Side-chain replacements in a minibinder against a MaoC-like domain

The target is a MaoC-like domain-containing protein from unclassified Candidatus Rokubacteria.

Target sequence: MTGRTIDELVIGDRAELTCSINADLVASFVTISGDHNPLHHDAEFAASTSFGEPIAPGILTAAFISAVIGTELPGPGAVYLSQSLKFLRPVMVNDTITTRVEVTEVIPGRNRVCLRTECVNGRGEPVLTGEAWVMPAKAAQSRERRIEPAVALARAA

Starting minibinder: SDEARERAAAILREMNKLAEQSGSVTIKFVPSSEFDEDKSDIVQKPNYGDVTIYVTKDNTILVVYPV

All structures and binding effects here are computed predictions, not laboratory measurements.

Step 1. R5Y and F29A go into the starting binder, where Arg5 in helix 1 has no stable target contact and Phe29 in strand 1 makes a backbone hydrogen bond with target Leu81. The modelled interaction is about the same, so the start remains the current lead. Tyr5 grazes target Thr31 and Ile32, and Ala29 keeps the bond, which needs no ring.

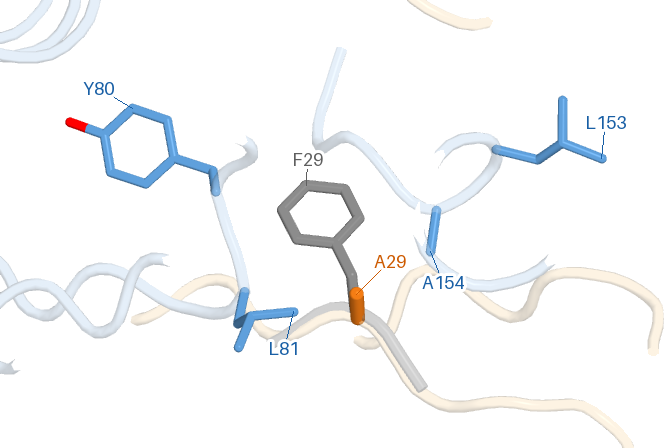
F29A near target Tyr80 and Leu81, with the old side chain gray, the new one orange and target residues blue. Here and below, any dashes link polar atoms that lie close in one sampled model; the text counts only contacts that most of the models share.

Step 2. G23D changes a loop glycine whose backbone bonds to target Phe87, and Y65E a strand 3 tyrosine that brushes target Leu153. Predicted binding hardly changes, and neither is kept. Asp23 forms a salt bridge with target Lys86, Glu65 loses touch, and the binder shifts. Gains and losses may cancel.

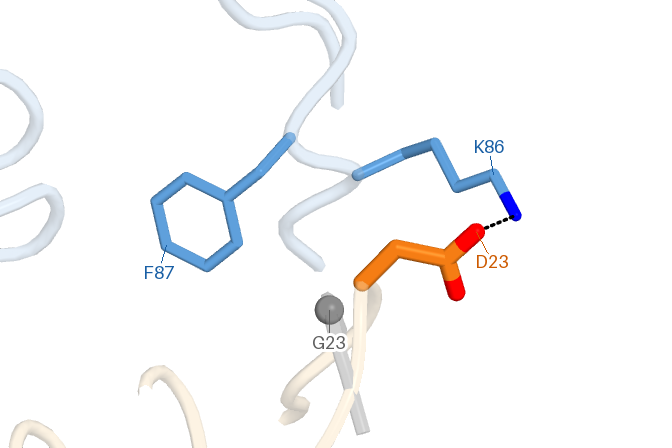
G23D with target Lys86 and Phe87.

Step 3. I11Y and L12A both sit in helix 1, where Ile11 has no lasting partner and Leu12 lightly touches target Ile32 and Ile59. This is a poorer predicted binder and is dropped. The binder moves, with Tyr11 against target Leu153 and Ala12 making only glancing contacts. Either size change could disturb how the helix sits.

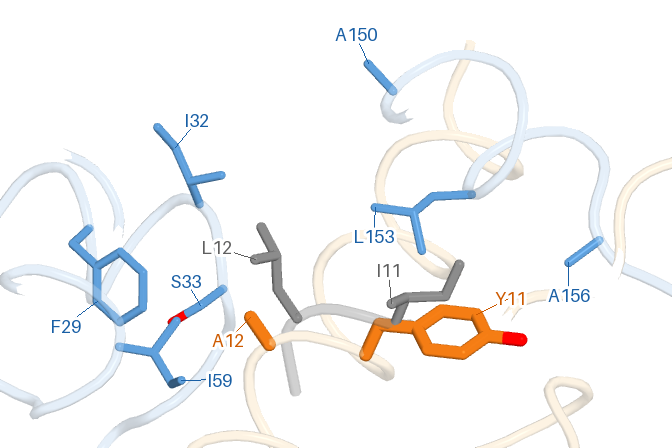
L12A and I11Y with target Ile32, Ser33, Ile59 and Leu153.

Step 4. M15Y replaces a helix methionine resting on target Ile59, while F29M replaces the residue backbone-bonded to target Leu81. By the model, the variant is far less likely to bind, and it is discarded. It cannot be placed reliably on the target. Tyrosine may fit poorly where flexible methionine sat, but the replacements are not separated.

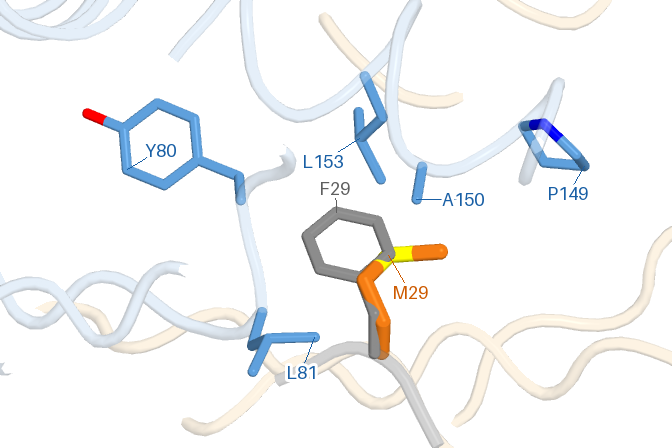
F29M with target Tyr80, Leu81 and Pro149.

Step 5. A8M alters a helix position with no regular target contact, and G23K the glycine bonded to target Phe87. The modelled interaction gets weaker, so the current lead stays. Met8 finds no partner, and Lys23 keeps the backbone bond as the binder shifts. A positive charge near target Lys86 is one possible cost.

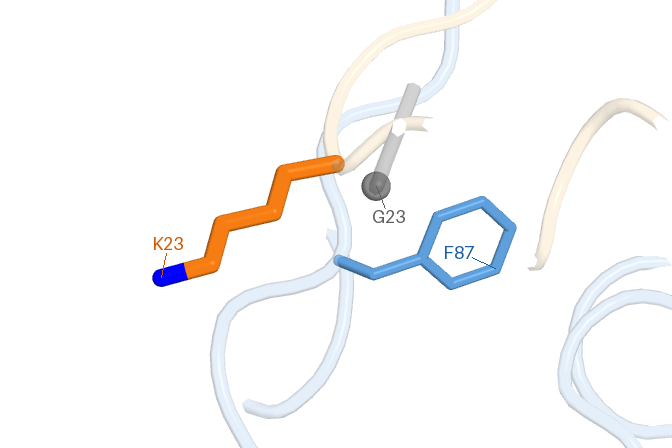
G23K beside target Phe87.

Step 6. E3H comes with S24E. Glu3, early in the helix, is free of the target, and Ser24 in strand 1 skims target Leu85, Lys86 and Phe87. The result is a better predicted binder and becomes the current lead. His3 meets target Ala157, and Glu24 lies against target Lys86. Opposite charges there plausibly help, although His3 may contribute.

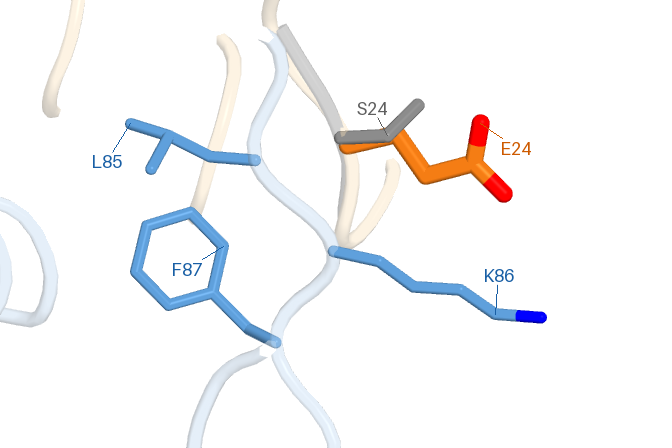
S24E with target Leu85, Lys86 and Phe87.

Step 7. N16Q lengthens a helix residue that hydrogen-bonds to target Asp35 and leans on target Ile59. The modelled interaction gets stronger, and Gln16 is carried forward. It nestles against target Pro57 and Ile59 and hydrogen-bonds to the backbone of Gly58 and Ile59. The extra methylene probably brings the amide within better reach of that backbone.

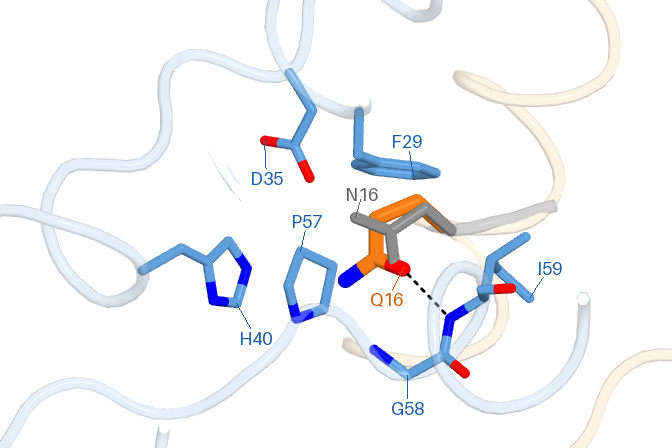
N16Q among target Asp35, Pro57, Gly58 and Ile59.

Step 8. T56V changes a strand 2 residue with no persistent target contact. The design is about as likely to bind as before, by the model, and Thr56 stays. Valine is similar in size and also stays off the target, which probably explains the indifference.

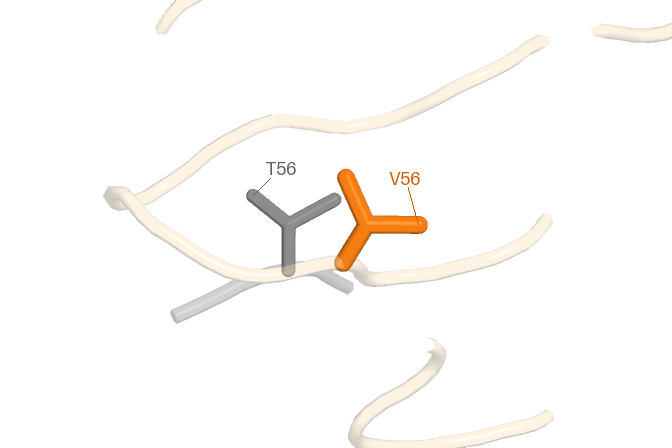
T56V, with no target residue close enough to draw.

Step 9. K28N shortens a strand 1 residue lying against target Ser82. A poorer predicted binder results, so Lys28 is retained. Asn28 only grazes target Leu81 and Ser82. Lysine's long aliphatic stem likely supplies useful packing, and asparagine is also generally less suited to a strand.

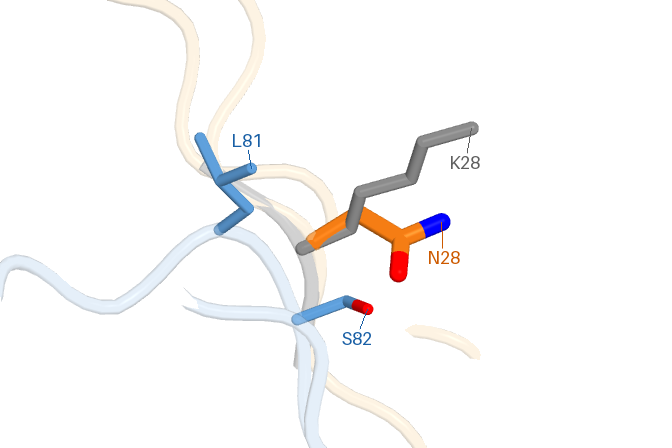
K28N with target Leu81 and Ser82.

Step 10. M15Q and E24H replace the side chains touching target Ile59 and Lys86, respectively. The modelled interaction gets much weaker, and both are rejected. No dependable bound arrangement emerges. As in step 4, losing Met15 accompanies a large drop, suggesting that its hydrophobic fit matters, though neither step isolates it.

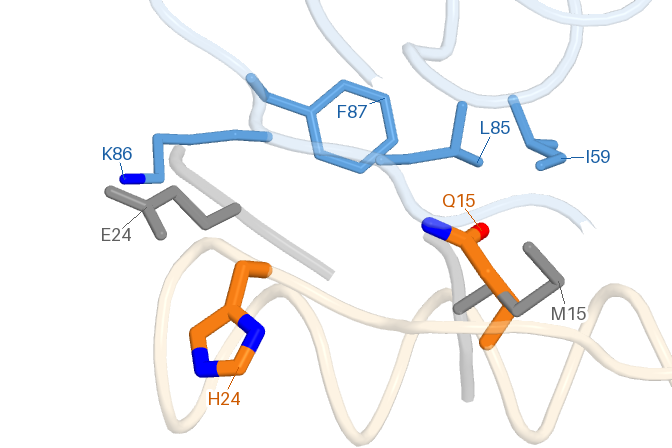
M15Q and E24H with target Ile59 and Lys86.

Step 11. H3D and Q21E add acids to the helix, at positions that have no stable target contact in the current lead. By the model, this variant is more likely to bind, and it takes over as the current lead. Neither new residue engages the target, so contacts do not explain the gain. Overall charge or helix stability might be involved.

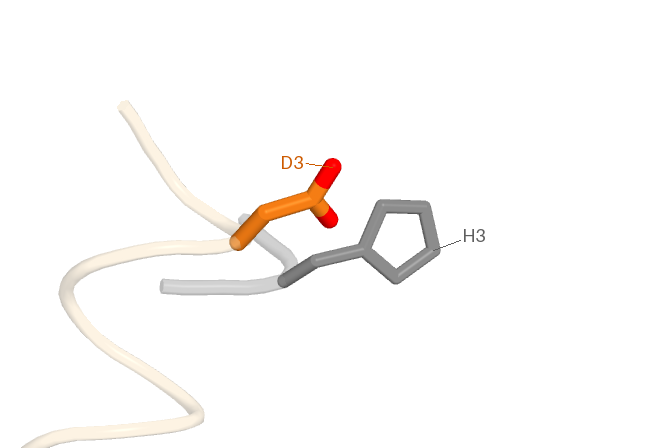
H3D, with no target residue near enough to show.

Step 12. G23T and F29V change residues backbone-bonded to target Phe87 and Leu81. In the current lead, binder Phe29 also rests against target Tyr80 and Leu81. The pair gives a far poorer predicted binder and is dropped. Both backbone bonds survive, but the ring's packing goes, as does that of binder Val25 and Ile27 against target Leu85 and Gln83. The lost ring or a branched residue in the loop may loosen the whole strand.

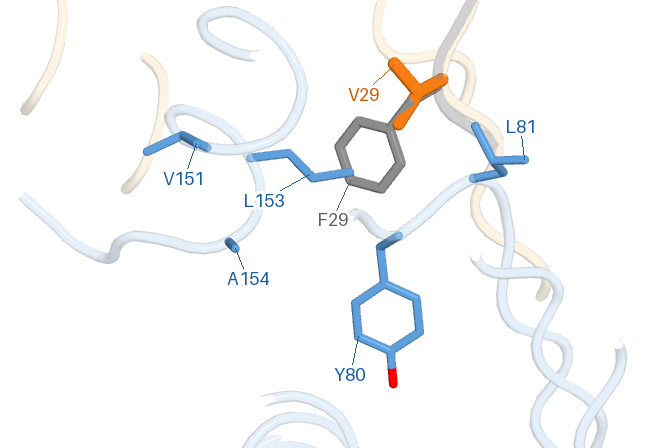
F29V with target Tyr80 and Leu81.

Step 13. E20L removes a helix glutamate that hydrogen-bonds to target His40 but sits near the like-charged target Asp35. The modelled interaction becomes much weaker, so Glu20 stays. Leu20 merely brushes target Asn37. Although binder Gln16 picks up a bond to His40, the glutamate's fit in this polar patch apparently outweighs any repulsion.

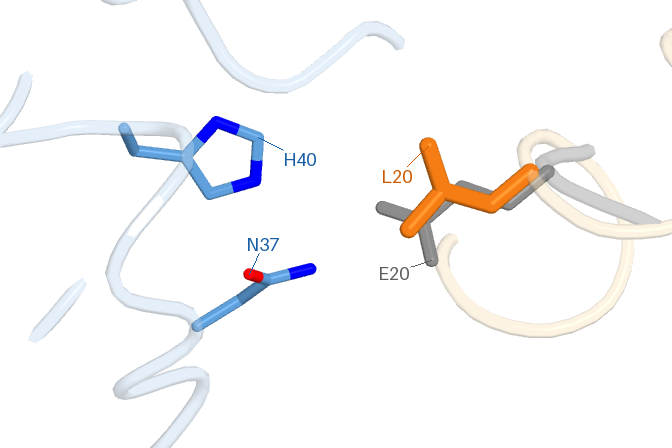
E20L with target Asn37 and His40.

Step 14. R5K swaps a helix residue with no regular partner, and F29L removes the ring lying on target Tyr80 and Leu81. Binding is less likely, by the model, and neither is kept. Lys5 stays off the target, while Leu29 holds only the backbone bond. Lost aromatic packing is a plausible cause. Alanine may have been tolerated in step 1 because the starting design lacks that packing anyway.

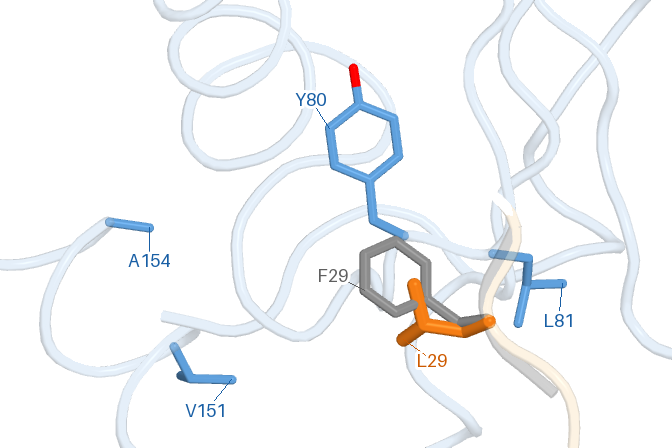
F29L with target Tyr80, Leu81 and Val151.

Step 15. Y65M replaces the strand 3 tyrosine, which now lies against target Glu148 and Ala150. This is a much poorer predicted binder, and Tyr65 is retained. Met65 makes no lasting contact, so the broad ring seems important here. Its contact was only marginal at step 2, perhaps explaining why that variant could do without it.

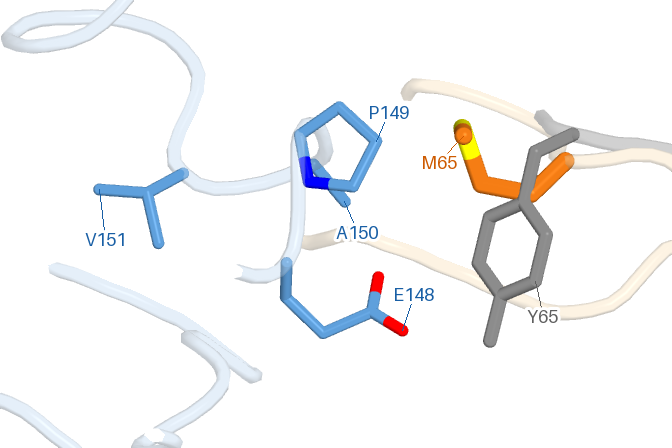
Y65M with target Glu148, Pro149 and Ala150.

Step 16. Q16E changes the amide bonded to the backbone of target Gly58 and Ile59, and E24R reverses the charge beside target Lys86. The modelled interaction weakens, leaving the current lead in place. Both residues keep their contacts, but Glu16 is near target Asp35, Arg24 is near Lys86, and binder Glu20 loses its bond to target His40. Like-charge repulsion at either site could be responsible.

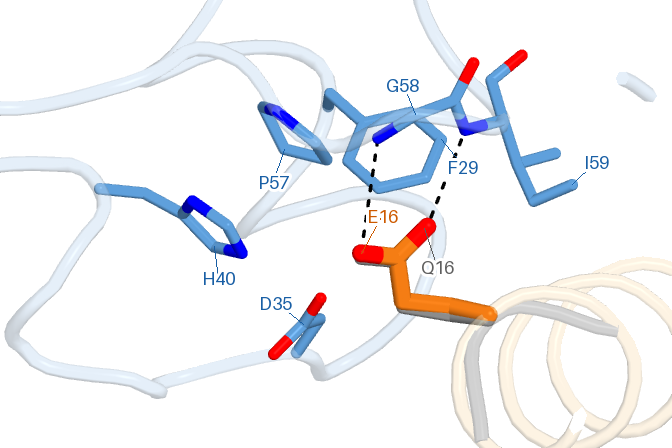
Q16E with target Asp35, His40, Gly58 and Ile59.

Step 17. A8F and R13L make the helix more hydrophobic. Ala8 has no firm contact, while Arg13 lies along target Ser33 and Gly34. Predicted binding is essentially level, and the pair is not adopted. Phe8 reaches target Ile32, and Leu13 meets target Ser33 and Asp35. Extra nonpolar contact here seems to offer little net benefit.

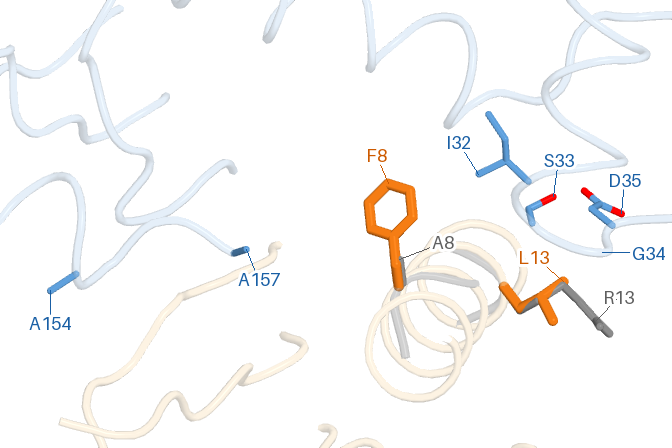
R13L and A8F with target Ile32, Ser33, Gly34 and Asp35.

Step 18. A4V enlarges a helix residue that skims target Leu153, and T26S trims a strand 1 residue touching target Ser84. The model finds binding about equally likely, so the current lead stands. Val4 meets target Ala154, and Ser26 still touches Ser84, suggesting that this contact does not need threonine's methyl group.

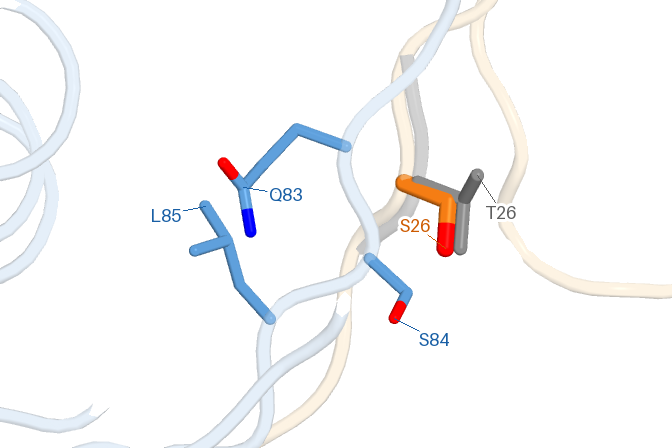
T26S with target Gln83, Ser84 and Leu85.

Step 19. Q16E is now paired with V64A. Gln16 bonds to the backbone of target Gly58 and Ile59, while Val64 in strand 3 has no stable target contact. The outcome is a poorer predicted binder, which is dropped. Ala64 stays clear, Glu16 again sits near target Asp35, and binder Glu20 again loses target His40. The repeat points toward the charge at position 16, though V64A could also cost something.

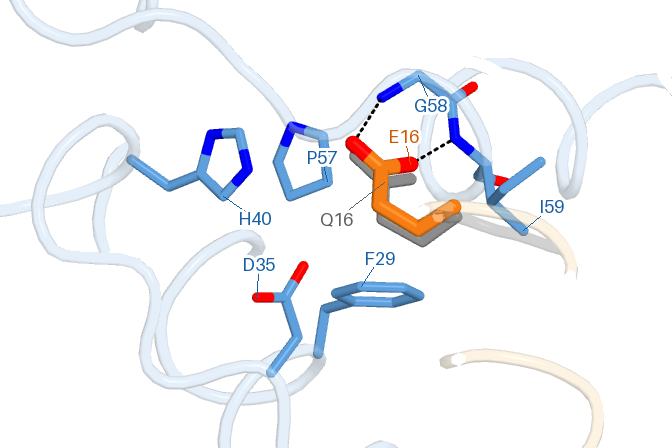
Q16E near target Asp35, His40 and Pro57.

The best design is the one from step 11. It carries E3D, N16Q, Q21E and S24E, has a confidently modelled interface, and is a far better predicted binder than the start.

Final sequence: SDDARERAAAILREMQKLAEESGEVTIKFVPSSEFDEDKSDIVQKPNYGDVTIYVTKDNTILVVYPV

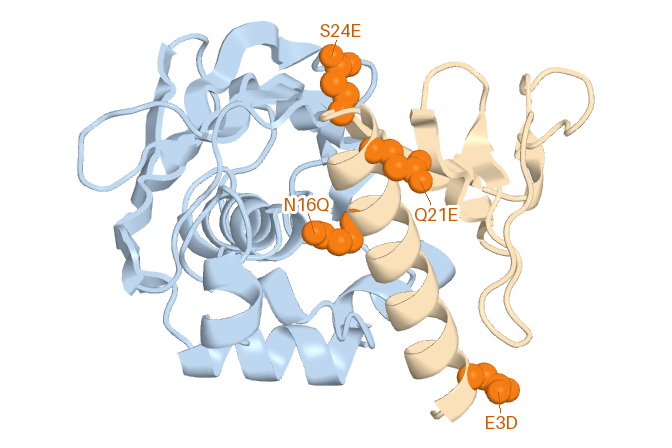
The final complex, with the target pale blue, the binder pale orange and side chains that differ from the start as orange spheres.

The predictions favor a binder that pairs with the target's strand, using the backbone of binder residues 23, 25, 27 and 29 against target Phe87, Leu85, Gln83 and Leu81. Along that stretch they favor an acid at 24 beside target Lys86, hydrophobic Val25 and Ile27, and a long side chain such as lysine at 28. In the improved design, aromatic rings appear valuable at 29, against target Tyr80 and Leu81, and at 65, against target Glu148 and Ala150.

On the binder's helix, the model prefers methionine at 15 against target Ile59, neutral glutamine at 16 reaching the backbone of target Gly58 and Ile59, and glutamate at 20 for target His40. Acids at 3 and 21 are favored as a pair, without direct contacts. Single replacements support the choices at 16, 20, 28 and 65, while the rest are inferred from paired replacements or contacts alone.

The predictions argue against an acid at binder position 16, leucine at 20, and probably positive charges at 23 or 24 near target Lys86. Keeping the backbone bonds is not enough if the packing around them is lost, and the hydrophobic additions tried at 4, 8 and 13 bring no predicted gain.